Interviewer: The target is the GrpB protein from Paenibacillaceae: MSRTHIHVREHGSWSEQFNLLFRDYLRTHEIERNDYAQVKIDLAKKYRDQRIAYVEGKTEMVWHIMQKANVWSQISGWKPGISDC

The starting minibinder is: SMEEALKYMLEFFIEQGKKTGNPEFAYEVMKMMFQMYIDEMKEQGASEKEIKEAEELSEFLLKRFKEKMAQ

The two are predicted to dock like this:
Amino acid sequence: MSRTHIHVREHGSWSEQFNLLFRDYLRTHEIERNDYAQVKIDLAKKYRDQRIAYVEGKTEMVWHIMQKANVWSQISGWKPGISDC
Amino acid sequence: SMEEALKYMLEFFIEQGKKTGNPEFAYEVMKMMFQMYIDEMKEQGASEKEIKEAEELSEFLLKRFKEKMAQ
């Protein structure tokens, strides 16, 4: 039933829409925001000389957050710039 | 290396697109992560040449993703 409701539009704003979704999701979800921040700190400490391992851990975390943010956007009616209205 | 990081992300998101049946969403998240990586390079003082190389590789890998998902 649900396809991605993120608008795919011309004009190079697609990556901005996903960045805005990521940011807005974390701003409204304190527990996940704190978890993400802690995971980044832990990965940076553990893998400071192993950049690929850092990237691997971060990639998995961001993927999980965006899947949740996508569901949240559909439920909450989030749209890029919704706070303007 | 930058190449290793971006290529890892490509393979990761190809797998996730197939696994979830939503390659369009996986593509957009991958594109966002490529930009995040490049932004971090800028914040860490990477040269204009290094940034340009990363931007060019990211564009190439985005096209590669679409080719893989069309097969």
């Amino acid at each position: 039933m649900s396809r991605t409701h993120i608008h795919v539009r011309e004009h190079g704003s697609w990556s901005e829409q996903f960045n805005l979704l990521f940011r807005d999701y974390l701003r409204t979800h304190e527990i996940e925001r704190n978890d993400y921040a802690q995971v980044k700190i832990d990965l940076a400490k553990k893998y400071r000389d192993q950049r690929i391992a850092y990237v691997e851990g971060k990639t998995e975390m961001v993927w999980h957050i965006m899947q949740k943010a996508n569901v949240w956007s559909q439920i909450s009616g989030w749209k890029p710039g919704i706070s303007d209205c | 290396s930058m190449e290793e990081a971006l290529k890892y992300m490509l393979e990761f998101f190809i797998e996730q697109g197939k696994k979830t049946g939503n390659p369009e969403f996986a593509y957009e998240v991958m594109k966002m992560m490529f930009q995040m990586y490049i932004d971090e390079m800028k914040e860490q003082g990477a040269s204009e040449k290094e940034i340009k190389e990363a931007e060019e590789l990211s564009e190439f890998l985005l096209k590669r993703f679409k080719e893989k998902m069309a097969q």

How does it sit?

Designer: Every structure and outcome here is computed, with no binding measured. Two binder helices lie against a mostly helical surface. The binder's Phe12, Phe13, Gln16, Phe25 and Val29 gather around target Trp63. Further along, binder Tyr37 hydrogen-bonds to target Arg51, and binder Glu40 forms a salt bridge with target Lys58.

Interviewer: What happens when the binder has leucine in place of Phe13, aspartate in place of Glu24 and histidine in place of Phe25?

Designer: Predicted affinity falls sharply, and no reliable pose emerges. Both phenylalanines originally meet target Trp63, so losing their hydrophobic rings may be responsible.

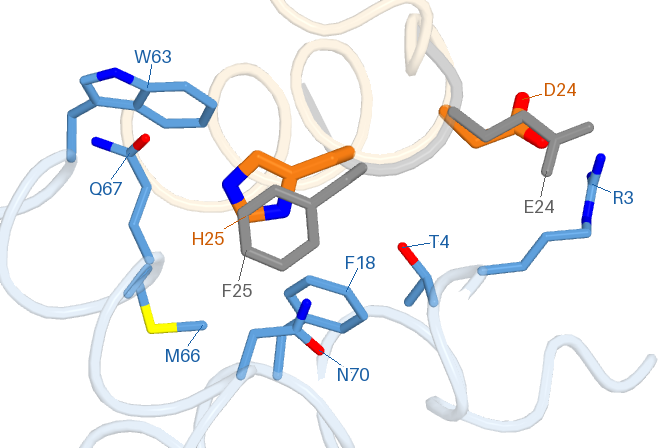
Binder His25 and Asp24 are laid onto the earlier pose near target Phe18 and Trp63, with old side chains gray, new ones orange and target residues blue. The close-ups each come from a single predicted structure, whose polar contacts are dashed; the text follows the consensus of the predictions, so the two can differ.

Interviewer: And leucine in place of Phe13 with lysine in place of Met33?

Designer: That variant is predicted to bind worse. Leu13 keeps target Trp63 but loses target Thr59, while Lys33 brings a like charge near target Lys58. Either replacement could contribute.

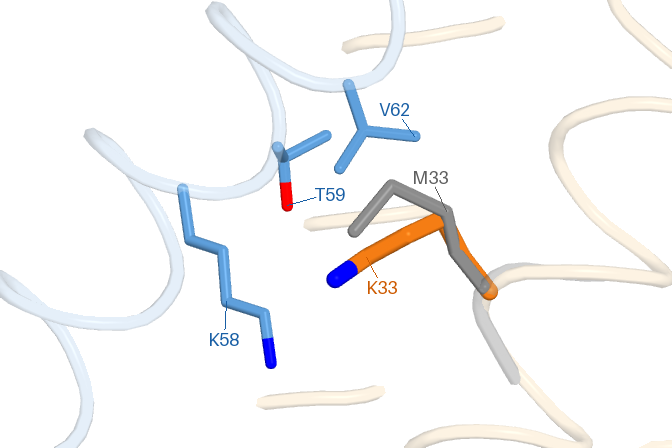
Lysine replaces binder Met33 beside target Lys58, Thr59 and Val62.

Interviewer: What about leucine in place of Glu4, asparagine in place of Phe25 and tyrosine in place of Glu40?

Designer: Computed binding goes down steeply, leaving the placement uncertain. Removing Phe25's broad packing and Glu40's salt bridge are both plausible causes.

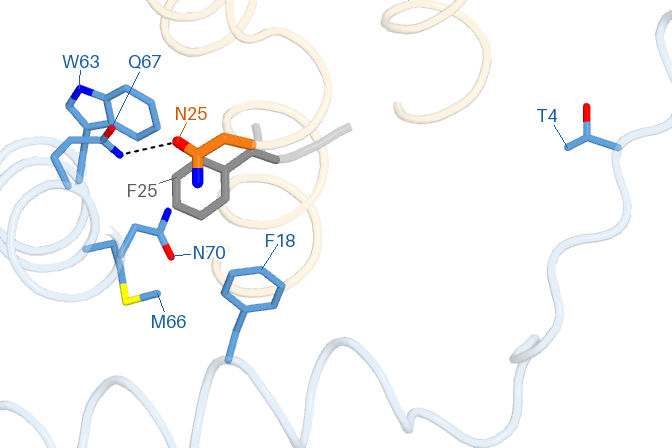
Asparagine replaces binder Phe25, shown with target Phe18, Trp63 and Met66.

Interviewer: Isoleucine in place of Met9, arginine in place of Glu15 and glutamine in place of Lys31?

Designer: Predicted affinity is about unchanged, so the start remains the baseline. Ile9 still meets target Val55, Gln31 still meets target Ser15, and position 15 has no lasting contact either way.

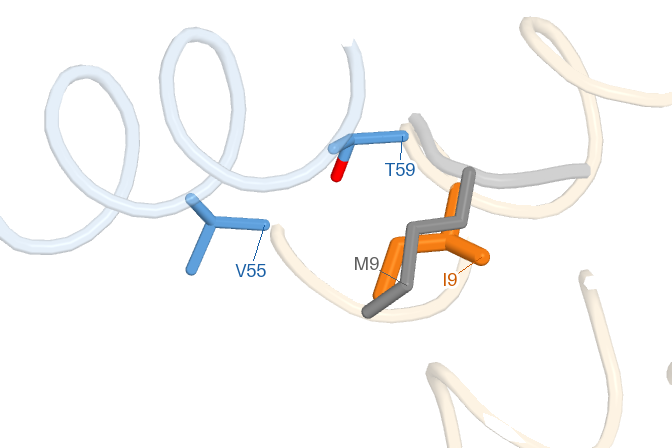
Isoleucine replaces binder Met9 near target Val55 and Thr59.

Interviewer: How about valine in place of Tyr8, leucine in place of Met32 and serine in place of Gln35?

Designer: This is predicted to bind better and becomes the baseline. Val8 gives up target Thr59, Leu32 gives up target Phe18 while keeping target Asn19, Phe22 and Met66, and Ser35 just grazes target Asn19. Leucine may suit that largely hydrophobic patch, but the contacts don't explain the gain.

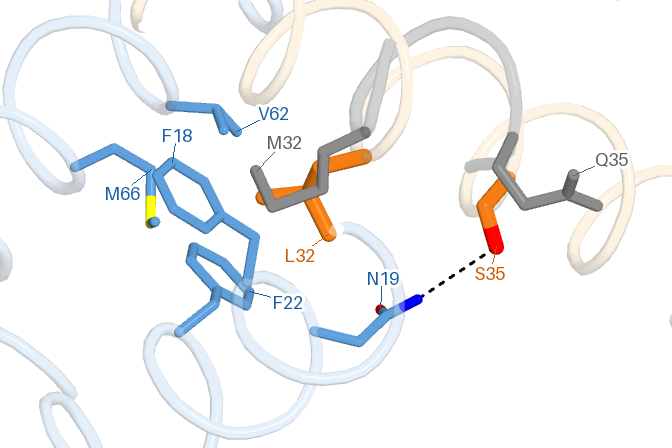
Leucine and serine replace binder Met32 and Gln35 near target Asn19, Phe22 and Met66.

Interviewer: Methionine in place of Ala5, phenylalanine in place of Thr20 and isoleucine in place of Val29?

Designer: Predicted affinity falls. Met5 adds target Arg51 and Ile52, Phe20 settles against target Trp63, and Ile29 keeps valine's partners. The extra bulk may fit awkwardly despite the added contact.

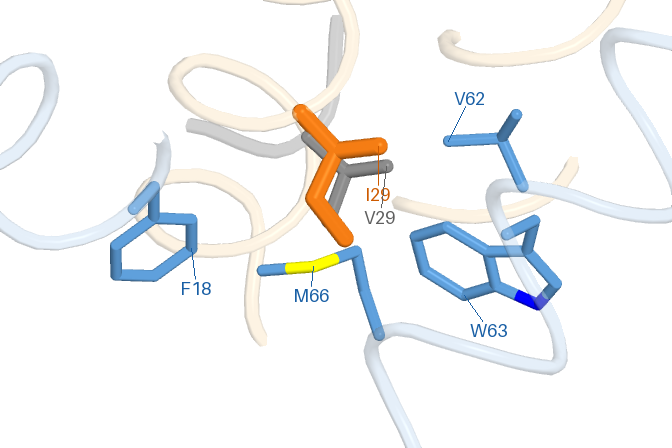
Isoleucine replaces binder Val29 among target Phe18, Trp63 and Met66.

Interviewer: What does leucine in place of Phe13 do with tyrosine in place of Met33?

Designer: Computed binding goes down. Leu13 retains its neighbours and Tyr33 reaches target Val55, but binder Gln16 loses its hydrogen bond to target Trp63, which may outweigh the new packing.

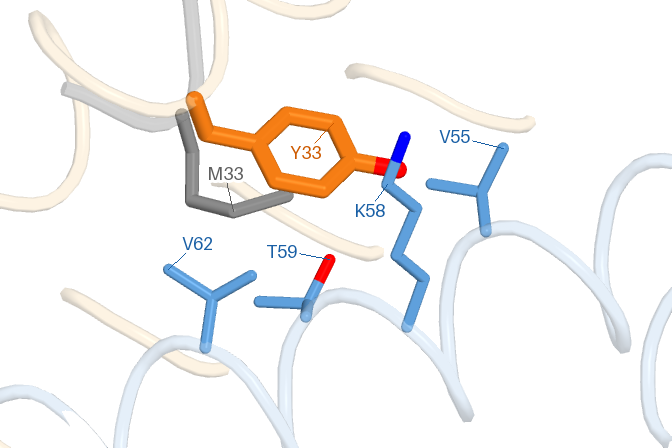
Tyrosine replaces binder Met33 beside target Val55, Lys58, Thr59 and Val62.

Interviewer: Histidine in place of Met9, phenylalanine in place of Gln16 and tyrosine in place of Phe25?

Designer: The variant is predicted to bind far worse, with no dependable pose. Phe16 cannot make glutamine's hydrogen bond, and the other replacements put polar groups into hydrophobic contacts. Their effects can't be separated.

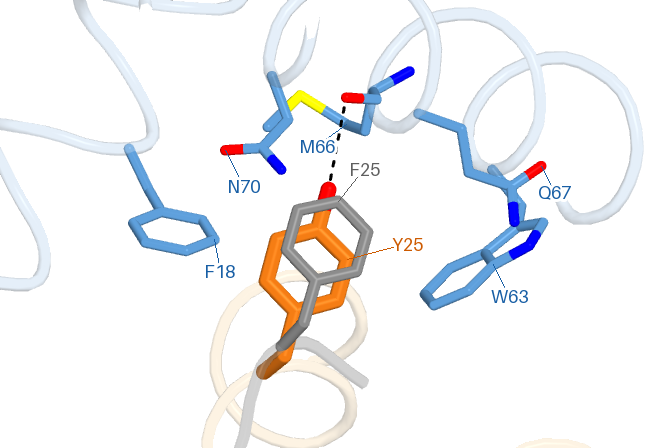
Tyrosine replaces binder Phe25, shown with target Trp63, Gln67 and Asn70.

Interviewer: And glutamine in place of both Glu28 and Lys31?

Designer: Predicted affinity rises, and both join the baseline. The partners stay the same: target Trp14 and Phe18 for Gln28, target Ser15 for Gln31. Since Gln31 appeared earlier in a variant with little effect, I suspect that removing a negative charge beside aromatic rings helps.

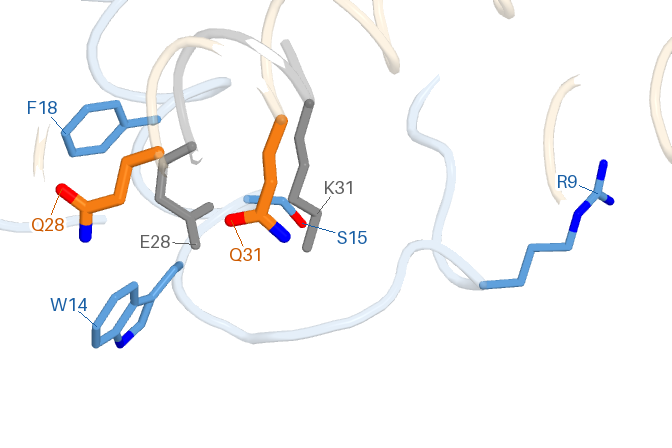
Glutamines replace binder Glu28 and Lys31 near target Trp14, Ser15 and Phe18.

Interviewer: Glutamate in place of Gln28, asparagine in place of Val29 and glutamate in place of Asp39?

Designer: That is predicted to bind worse. Glu28 gains a hydrogen bond to the backbone of target Ser15 but restores the charge. Asn29 puts an amide against target Phe18, Trp63 and Met66, where shedding its water is probably costly. Glu39 makes no persistent contact.

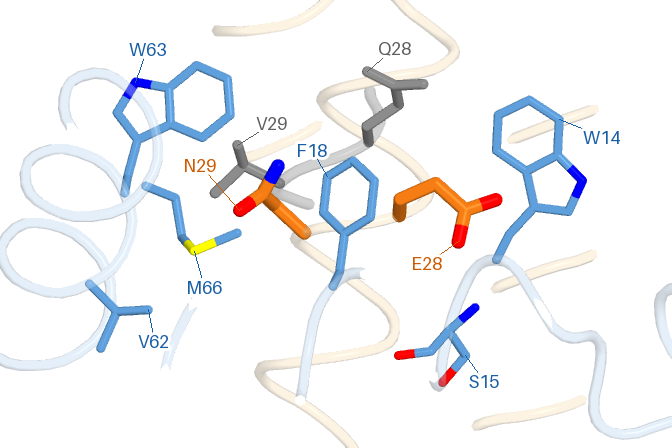
Asparagine and glutamate replace binder Val29 and Gln28 near target Trp14, Phe18 and Trp63.

Interviewer: What about tyrosine in place of Val8 and threonine in place of Phe12?

Designer: Computed binding goes down. Tyr8 trades target Ile52 for target Thr59. Phe12 covers the target's Thr59, Glu60 and Trp63, whereas little Thr12 only brushes the first, a likely source of the loss.

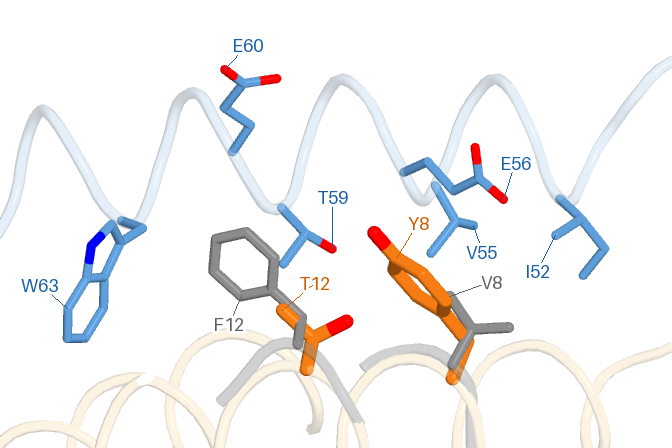
Tyrosine and threonine replace binder Val8 and Phe12 along target Glu56, Thr59 and Trp63.

Interviewer: Isoleucine in place of Met9, glycine in place of Gln28 and lysine in place of Met33?

Designer: Computed binding goes up, making this the baseline. Ile9 keeps target Val55, Gly28 nearly loses contact, and Lys33 approaches target Lys58 while releasing target Val62, which binder Met36 picks up. These contacts offer no clear explanation, though Lys33 is evidently tolerable in this company.

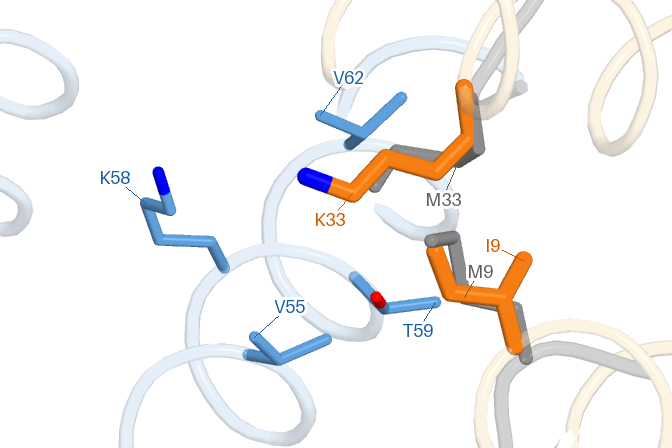
Lysine and isoleucine replace binder Met33 and Met9 near target Val55, Lys58 and Thr59.

Interviewer: Leucine in place of Phe13, phenylalanine in place of Gln16 and tyrosine in place of Asn22?

Designer: Predicted affinity falls a long way, and the binder can't be placed with confidence. Asn22 is in a loop without stable target contact, so disturbed packing and hydrogen bonding at target Trp63 seem the likelier cause.

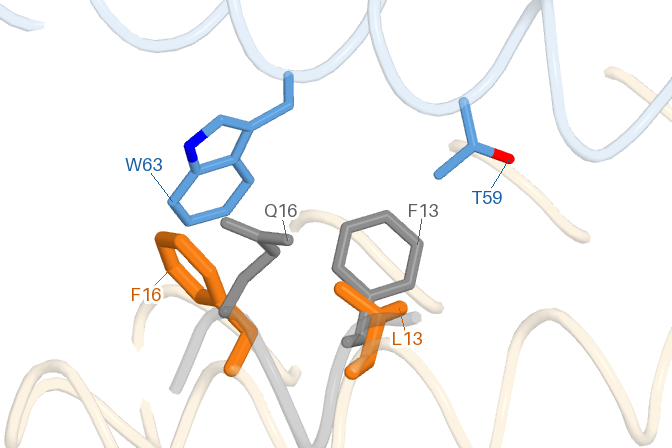
Leucine and phenylalanine replace binder Phe13 and Gln16, shown with target Thr59 and Trp63.

Interviewer: How about aspartate in place of Ala5, histidine in place of Leu10 and lysine in place of Glu24?

Designer: Computed binding holds roughly level, and the baseline stays. Asp5 forms a salt bridge with target Arg51 while binder Tyr37 loses its hydrogen bond there, perhaps an even trade. Lys24 leans on target Trp14, and His10 finds no steady partner.

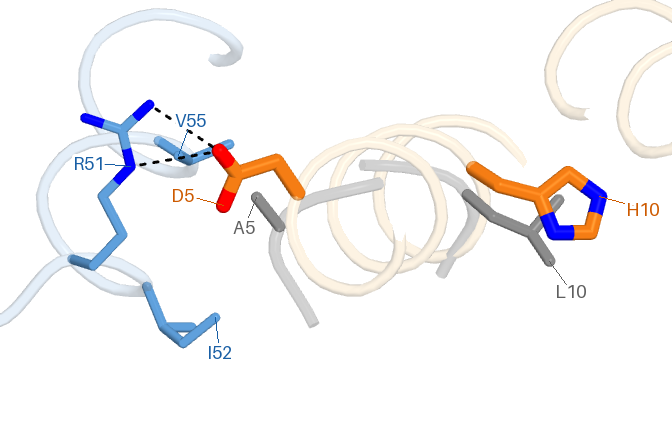
Aspartate and histidine replace binder Ala5 and Leu10, shown with target Arg51, Ile52 and Val55.

Interviewer: Glutamate in place of Gly28 and lysine in place of Gln31?

Designer: Predicted affinity falls. Both hydrogen-bond to target Ser15, and Glu28 lies against target Trp14 and Phe18 again. Partly burying these charges may cost more than the bonds repay.

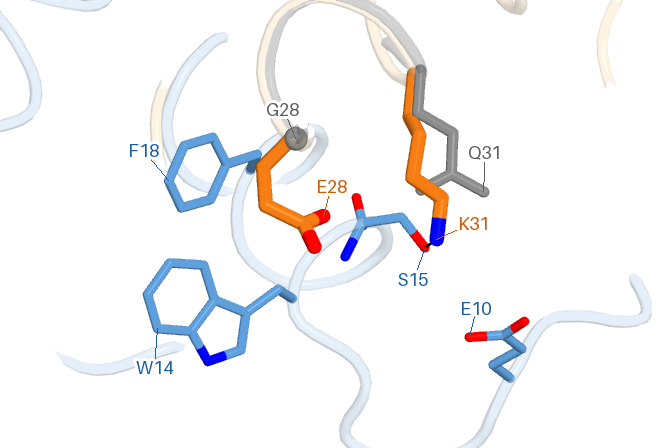
Glutamate and lysine replace binder Gly28 and Gln31 near target Trp14, Ser15 and Phe18.

Interviewer: And lysine in place of Phe12 with tyrosine in place of Leu32?

Designer: This variant is predicted to bind worse. Tyr32 gains target Phe18 and a hydrogen bond to target Asn19, but Lys12 loses target Glu60 and Trp63, and binder Met36 leaves target Phe22. Again, the ring at position 12 seems to matter.

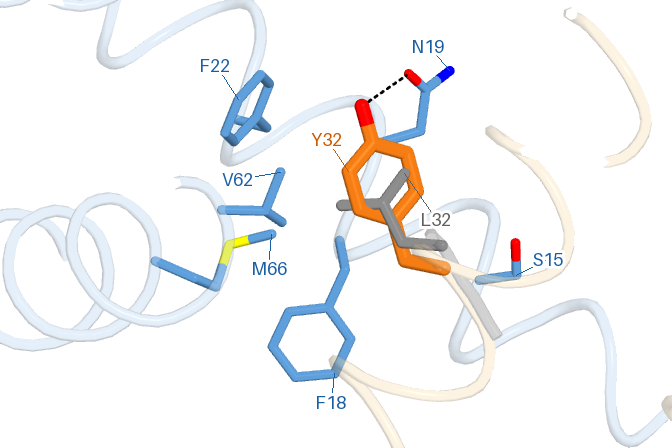
Tyrosine replaces binder Leu32 among target Phe18, Asn19, Phe22 and Met66.

Interviewer: Which design is best overall?

Designer: The one carrying Val8, Ile9, Gly28, Gln31, Leu32, Lys33 and Ser35, predicted to bind far better than the start: SMEEALKVILEFFIEQGKKTGNPEFAYGVMQLKFSMYIDEMKEQGASEKEIKEAEELSEFLLKRFKEKMAQ

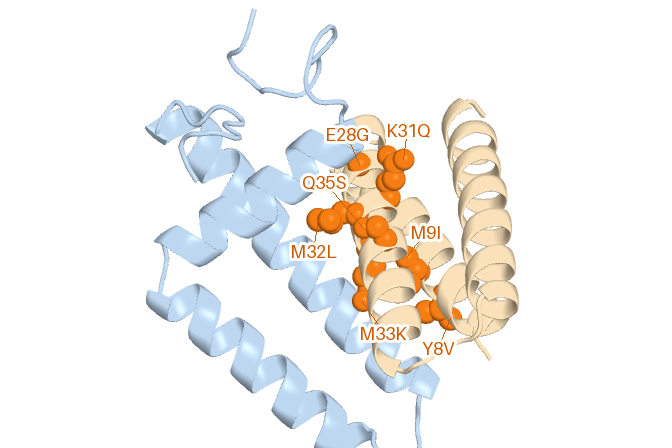
The final complex shows the target in pale blue and the binder in pale orange, with changed side chains as orange spheres.

Interviewer: What does this target want from a binder?

Designer: The predictions favor enclosing target Trp63 with binder phenylalanines at 12, 13 and 25, a hydrogen-bonding glutamine at 16 and a compact valine at 29. On either side, aliphatic binder residues at 8 and 9 meet the target's Ile52 and Val55, while binder Leu32 and Met36 cover target Phe22. Binder Tyr37 and Glu40 supply polar partners for target Arg51 and Lys58.

They also favor uncharged residues at binder positions 28 and 31, especially avoiding glutamate at 28. They disfavor losing rings, adding polarity or giving up the hydrogen bond around target Trp63, and extra contact alone is no guarantee of gain. Because the replacements come in groups, each single-position preference remains an inference.